Shaping a minibinder against a Streptomyces PE family protein

An arginine stands on one of this target's helices, offering a positive charge to pair with and a long side chain to lean on. The target is a PE family protein from Streptomyces, and our binder is a helical minibinder of 63 residues. The structures here are computed, so every effect on binding is a prediction and not a measurement.

The target sequence: MDATRADQQPLQGQLRPSGTDGIDQIQADIAAALRSTIVLPRYDEVLRLIDTLKGHLGPLVEQAKEHVQDHRPGEVAWYREHAQIDNAQIQLRSGPGDGLVSAARRLQSLARSVQQMLRQIHHEQGA

The starting binder: SEARRLYKAIKKIAKKEGEEIDDDLYNPDDALDVFNAGFDVFDKLSEDAQKLILMLIEKVKSQ

Modelled complex:
């Protein structure tokens, strides 16, 4: 997140974040989730992070569905992007499993899927 | 498990083309994370390897 932008709300008060601020938040939430590979959070925090990342992943899937229409059926890129979207949709409906360790593993897998989706959309936009 | 078998297959396909997958990055018991491993190595591989990985992923999903 750009800290200079987050701290500067002088006259307008309630500005909604821009797309850049939204991307920064998604990346911060990915980083928070991947810190669980080092230190296991409490179960309620793992579940909260899972819900947060699913909230990010849903809109990214919808954006990716728009971009997949730019590929011709039968191209490898078409199949890869469809497979990535399909995997993300499975992530969205997946549960945390039984217990803290399984939930943390789900969180980490979900974080990687969000990161891949973000990378795919950024790549297709010429970044 | 089915996820472990897929992970081993993806590693074998990548290794035939000189690519190594870091075992510390992925949970081989989680099919969705194994799919992550396939997608992360994907662009480093030939089109034939890419197609084979996609076919294997689809087979696991349809089971």
């Amino acid at each position: 997140m750009d800290a200079t932008r987050a701290d500067q709300q002088p006259l307008q008060g309630q500005l909604r974040p821009s797309g850049t601020d939204g991307i920064d938040q998604i990346q911060a939430d990915i980083a928070a989730a991947l810190r669980s590979t080092i230190v296991l959070p409490r179960y309620d925090e793992v579940l909260r992070l899972i819900d947060t990342l699913k909230g990010h992943l849903g809109p990214l899937v919808e954006q990716a569905k728009e971009h997949v229409q730019d590929h011709r059926p039968g191209e490898v890129a078409w199949y890869r992007e469809h497979a990535q979207i399909d995997n993300a949709q499975i992530q969205l409906r997946s549960g945390p499993g039984d217990g803290l360790v399984s939930a943390a593993r789900r969180l980490q897998s979900l974080a990687r899927s969000v990161q891949q989706m973000l990378r795919q959309i950024h790549h297709e936009q010429g970044a | 498990s089915e996820a472990r078998r897929l992970y081993k297959a993806i590693k074998k396909i990548a290794k035939k083309e000189g690519e190594e997958i870091d075992d510390d990055l992925y949970n081989p018991d989680d099919a969705l994370d194994v799919f992550n491993a396939g997608f992360d190595v994907f662009d480093k591989l030939s089109e034939d390897a890419q197609k084979l990985i996609l076919m294997l992923i689809e087979k696991v999903k349809s089971q």

That arginine is R112. The binder's loop and second helix meet it, while the third helix runs past the target's V76, Y79 and R80. Each candidate changes the template, our best design so far. Positions always refer to the binder; residues named like R112 belong to the target unless I say otherwise.

We begin with N to D at position 27 and D to Y at position 30. This candidate may well bind more tightly than the template, by prediction. The loop tyrosine trades a salt bridge with R106 for packing against R106 and S109, while position 27 still only grazes R105. The ring is the likelier contributor, but both changes go forward together.

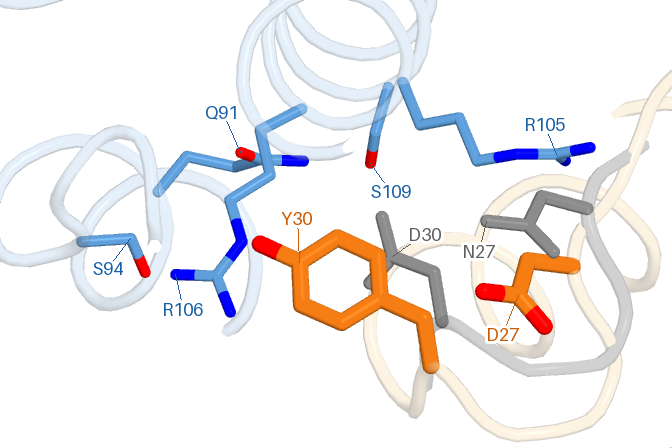
D to Y at position 30 and N to D at 27 near R105, R106 and S109, with old side chains gray, new ones orange and target residues blue. The close-ups each come from a single predicted structure, whose polar contacts are dashed; only those that persist from model to model count as bonds in the text.

Should the binder carry Y to F at position 7 and L to Y at position 32, its predicted affinity falls sharply. Position 7 makes no lasting target contact, and tyrosine at 32 rests on I90 and Q91 as leucine does. Elsewhere, binder D40 loses a salt bridge to R119, though the local contacts explain little.

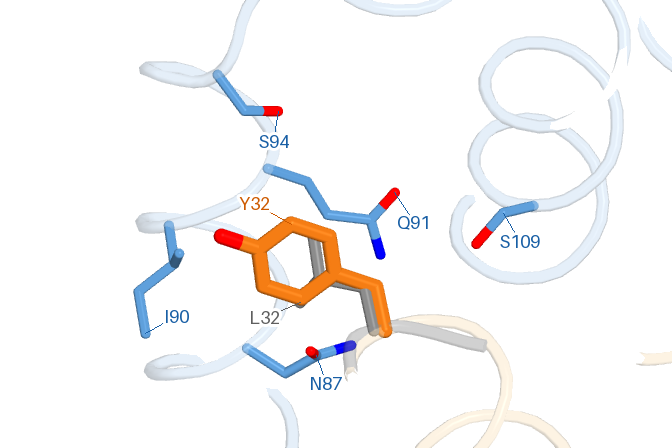
L to Y at position 32, beside I90 and Q91.

The computed verdict on L to F at position 32 and E to V at position 47 is essentially unchanged binding. Phenylalanine keeps I90 and Q91 and adds N87 and S94, while valine nearly lets go of V76. A gain and a loss may cancel, and the template stays.

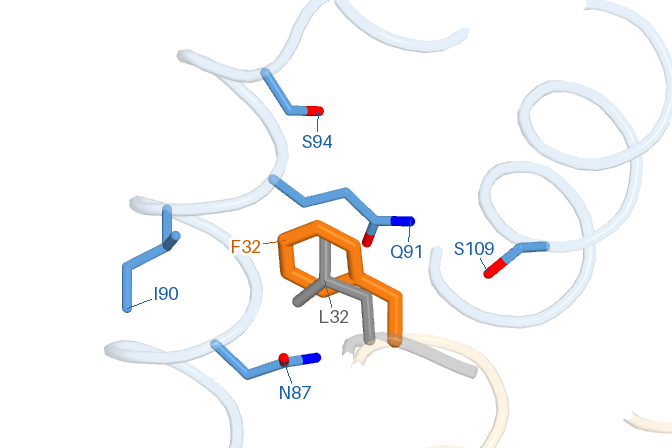
L to F at position 32, among N87, I90, Q91 and S94.

In the second helix, F to H at position 35 and D to L at position 40 are predicted to weaken binding greatly. No reliable pose emerges. The changes replace a hydrophobic ring lying on N87 and an acid bonding with Q116 and R119, and either loss could matter.

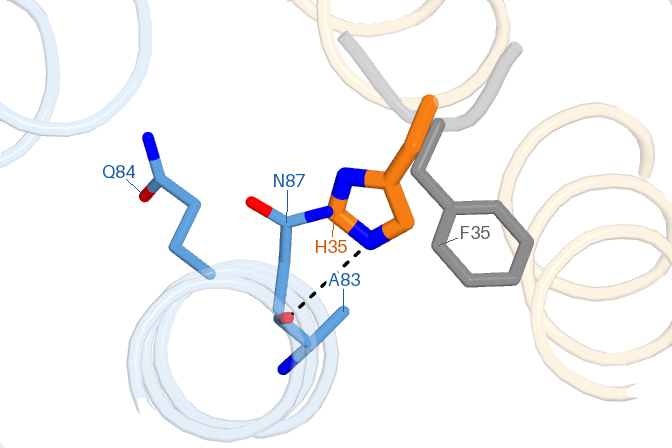
F to H at position 35, with A83, Q84 and N87.

Introduced together, D to N at position 33 and L to M at position 54 are a major predicted setback. In the template, the aspartate sits against S109 and the leucine against Y79 and R80. Both swaps look mild, yet the candidate cannot be placed with confidence, leaving the cause unclear.

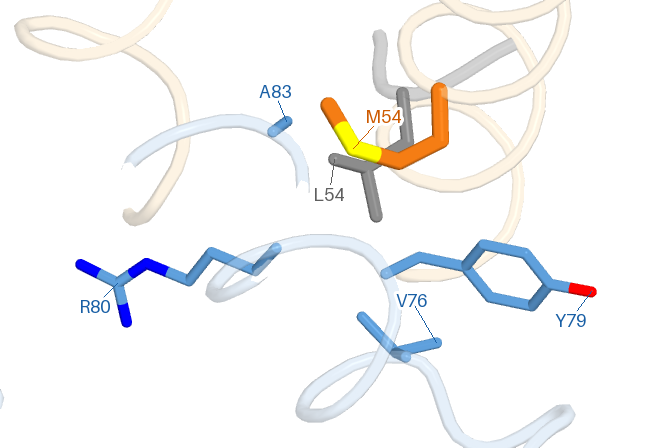
L to M at position 54, with Y79 and R80.

With Y to G at position 30 and K to N at position 61, the modelled binder may well hold far less tightly. Glycine gives up the packing on R106 and S109. Asparagine, probably too short, loses lysine's hydrogen bonds to N87 and the A83 backbone.

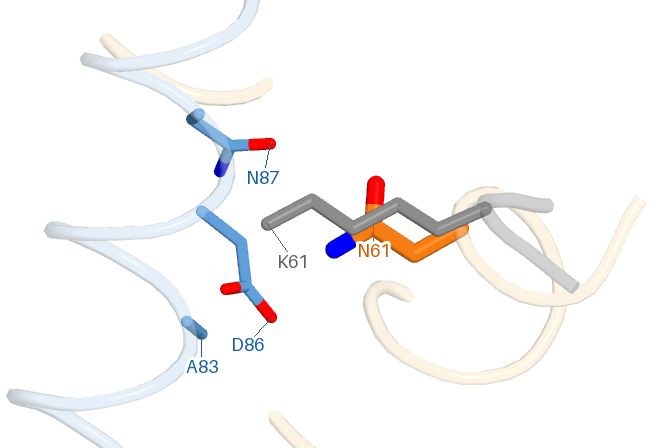
K to N at position 61, near A83, D86 and N87.

If the binder takes L to E at position 25 and L to Y at position 32, its expected affinity drops steeply. Glutamate replaces packing on R112 with a hydrogen bond from its backbone, and tyrosine keeps I90 and Q91. Since phenylalanine seems tolerated at 32, suspicion falls on tyrosine's hydroxyl, though it is not tested alone.

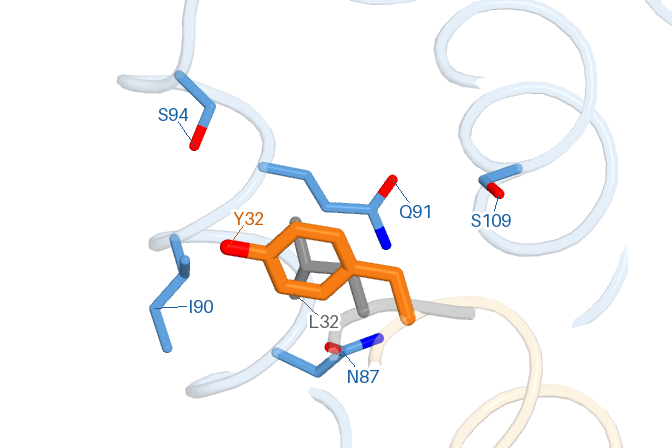
L to Y at position 32, with N87, I90 and Q91.

For L to D at position 25 and L to P at position 32, the predicted verdict is improved binding. Aspartate keeps the packing on R112 and adds a salt bridge and a backbone hydrogen bond. Proline, often comfortable near a helix's start, leaves I90, retains Q91 and bonds to N87 through its backbone. Binder N36 now reaches N87 too. Both changes enter the template.

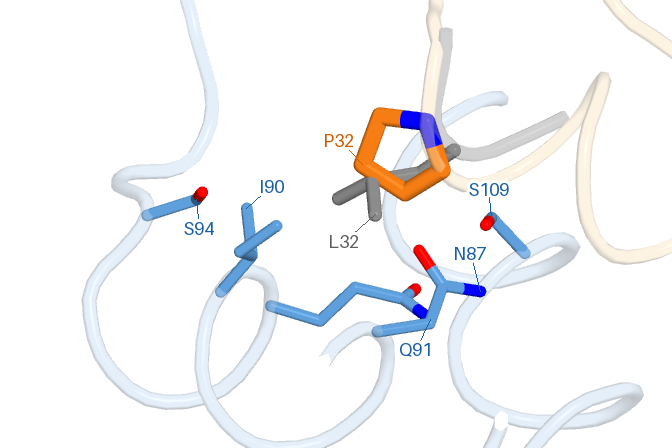
L to P at position 32, beside N87, I90 and Q91.

Across the loop and second helix, D to F at position 25, Y to F at position 30 and F to P at position 42 greatly weaken computed binding. The pose becomes uncertain. The charge facing R112 and the ring on V76 and R80 are gone, and proline this late in a helix may distort it.

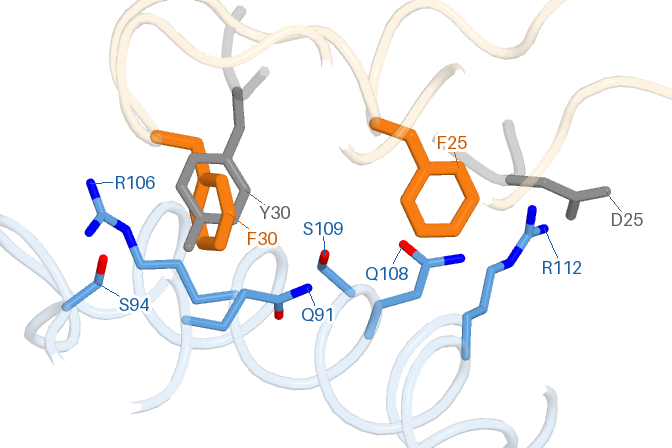
Y to F at position 30 and D to F at 25, with R106, S109 and R112.

Brought into the template, D to E at position 27 and L to S at position 54 are a large setback for predicted binding. Packing on R105 fades to a light touch, and small, polar serine only brushes Y79 and R80. Losing leucine's hydrophobic cover there is a plausible cause.

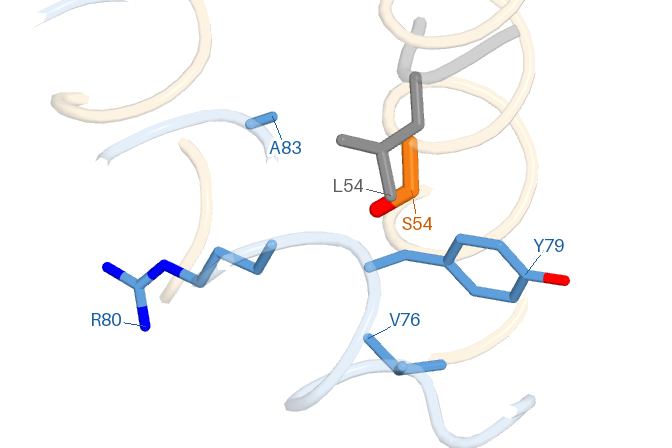
L to S at position 54, near V76, Y79 and R80.

The candidate with P to Y at position 32 and F to Q at position 42 is expected to bind far less tightly. Tyrosine lies against N87, I90 and Q91 but lacks the backbone bond to N87. Glutamine leaves V76 and scarcely reaches R80, which also loses its salt bridge with binder D43.

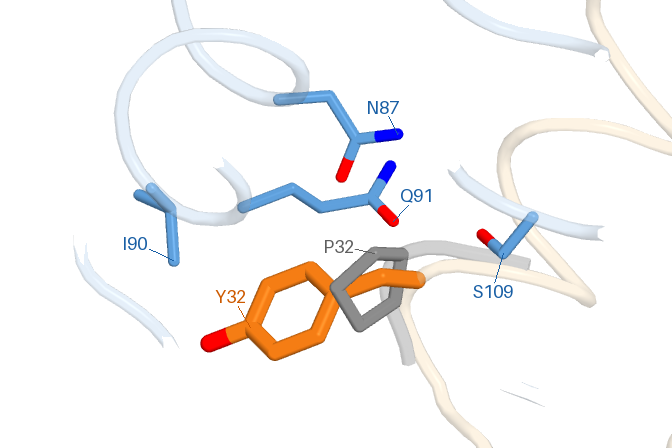
P to Y at position 32, beside N87, I90 and Q91.

Should the binder carry N to M at position 36 and E to Q at position 47, its modelled affinity falls. Methionine packs against R112, S113 and Q116, but asparagine's hydrogen bonds to N87, S109 and S113 vanish, suggesting that this polar patch prefers an amide. Position 47 also loosens from V76.

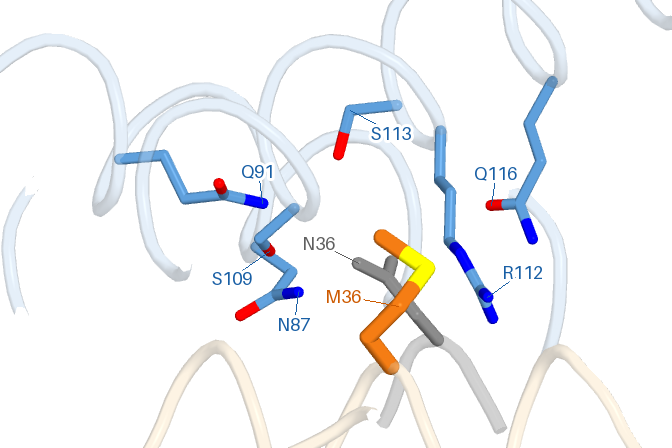
N to M at position 36, among N87, S109, R112, S113 and Q116.

The verdict on F to L at position 35, F to V at position 39 and K to G at position 61 is much reduced predicted binding. Leucine still meets N87 and adds A83, but valine keeps only Q84 and Q116, dropping A83 and N87. Glycine forfeits lysine's salt bridge to D86. The blame may be shared.

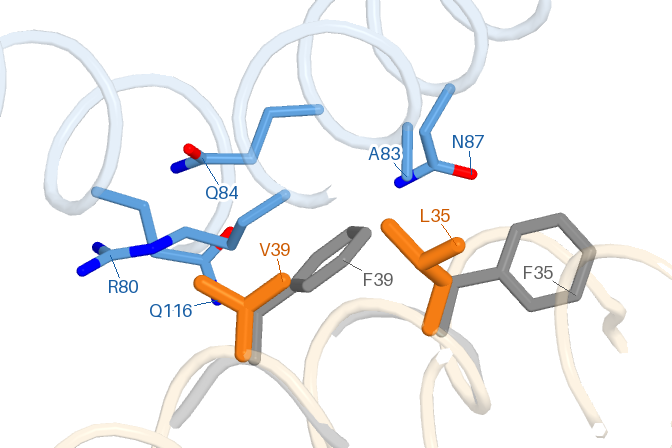
F to V at position 39 and F to L at 35, with A83, Q84, N87 and Q116.

Along the contact helices, P to E at position 32, F to A at position 39 and L to G at position 54 severely weaken modelled binding. No dependable arrangement appears, perhaps because alanine and glycine strip away the bulk covering Y79, R80, A83 and Q84.

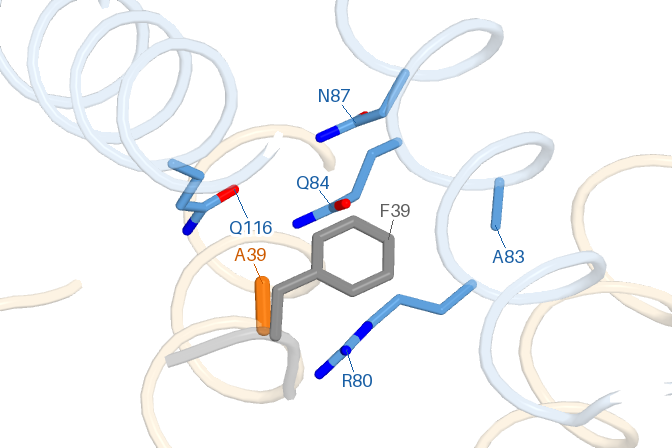
F to A at position 39, laid onto the template's pose, near A83, Q84, N87 and Q116.

Introduced into this binder, D to N at position 40, E to V at position 47 and L to F at position 54 are a heavy predicted setback. Asparagine loses the hydrogen bond to Q116, valine loses V76, and phenylalanine keeps Y79 but exchanges R80 for A83. Extra bulk apparently does not compensate.

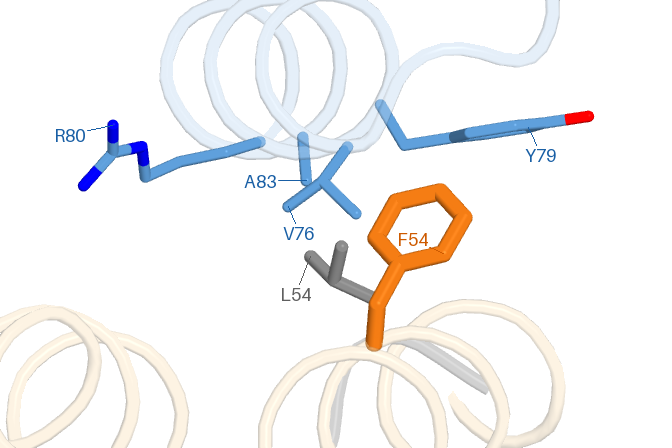
L to F at position 54, with Y79, R80 and A83.

Given F to Y at position 39 and L to W at position 54, the binder is predicted to hold far less tightly. There is no trustworthy pose to inspect. The larger side chains may crowd the surface from Y79 to N87, where the originals pack.

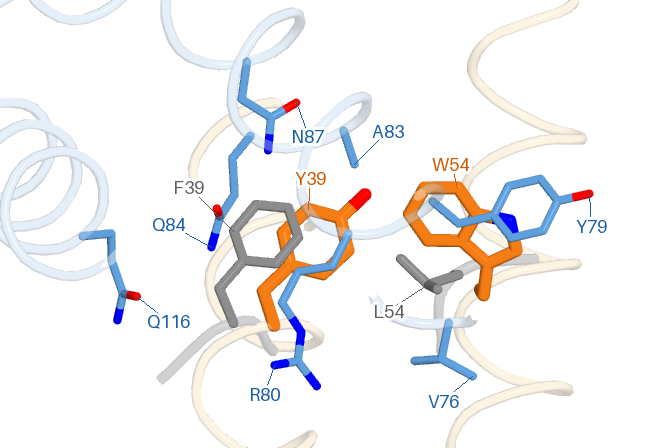
F to Y at position 39 and L to W at 54, with Y79, R80, A83 and N87.

If we make Y to D at position 30 and F to W at position 42, computed affinity falls. Aspartate swaps ring packing for a salt bridge to R106 and a hydrogen bond to S109. Tryptophan keeps V76 and R80, but binder L54 slips off R80 and binder D25 loses its salt bridge to R112.

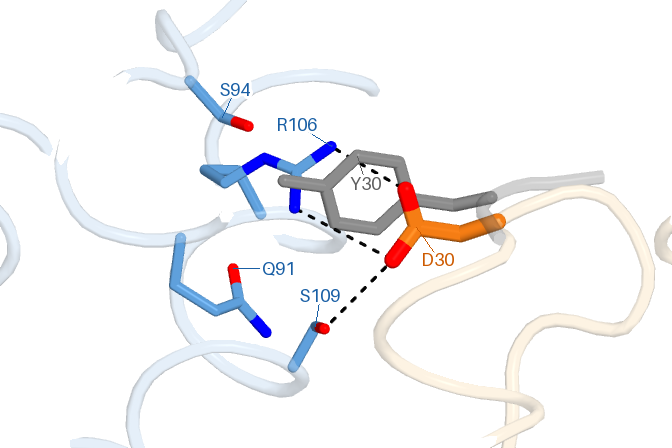
Y to D at position 30, beside R106 and S109.

On E to D at position 17, I to V at position 21 and Y to D at position 30, the predicted verdict is reduced binding. Neither 17 nor 21 steadily touches the target, and aspartate at 30 again pairs with R106. This suggests that the ring's packing is worth more than the charge pair, although effects on the binder's fold remain possible.

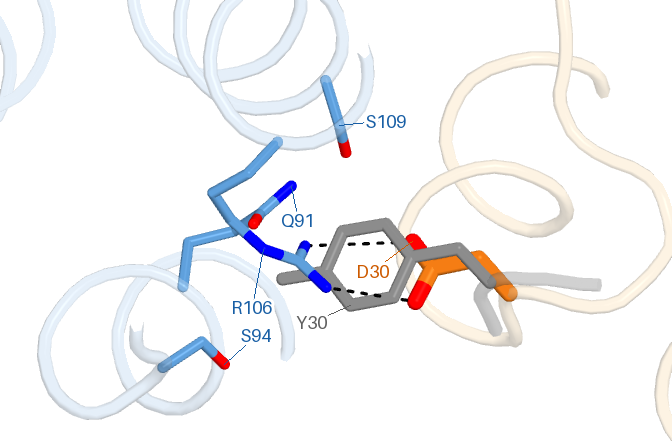
Y to D at position 30, with S94, R106 and S109.

In the loop and third helix, D to N at position 27, P to L at position 28 and M to S at position 55 strengthen predicted binding. Their own contacts hardly explain it: asparagine still rests on R105, leucine just grazes it, and position 55 has no steady partner. The loop may settle differently, since binder Y30 gains a hydrogen bond to S94 and the R112 salt bridge passes from binder D25 to binder D33. All three changes are kept.

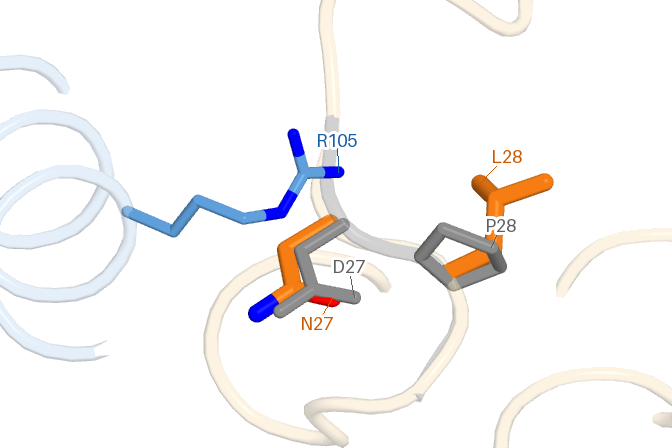
D to N at position 27 and P to L at 28, near R105.

That candidate is the best overall, with a confidently modelled interface and far better predicted binding than the start. It carries the new binder residues D25, L28, Y30, P32 and S55, with position 27 back to asparagine.

The final binder: SEARRLYKAIKKIAKKEGEEIDDDDYNLDYAPDVFNAGFDVFDKLSEDAQKLILSLIEKVKSQ

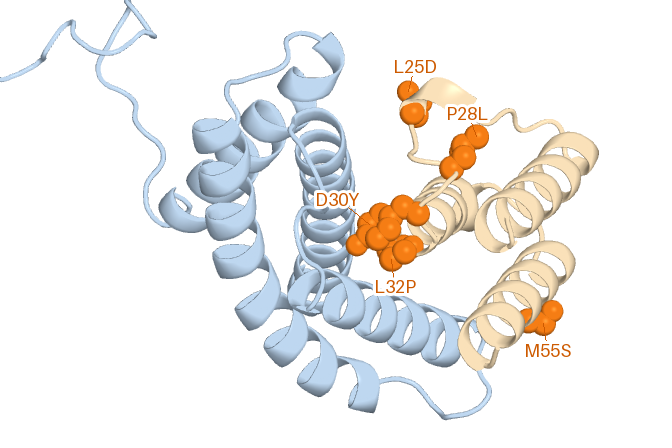
The final complex, with the target pale blue, the binder pale orange and side chains that differ from the start as orange spheres.

So what does this target want? The predictions favor a tyrosine at position 30 against R106 and S109, acids at 25 and 33 near R112, and a proline at 32 whose backbone meets N87. They favor hydrogen bonding from asparagine at 36 and aspartate at 40, and opposite charges for R80 and D86, from aspartate at 43 and lysine at 61. Hydrophobic packing comes from phenylalanines at 35, 39 and 42 and leucine at 54.

They disfavor aspartate at 30, tyrosine at 32, methionine at 36, short side chains at 61, and every replacement tried at 35, 39, 42 and 54. Because the changes always come in groups, each of these single-position preferences remains an inference.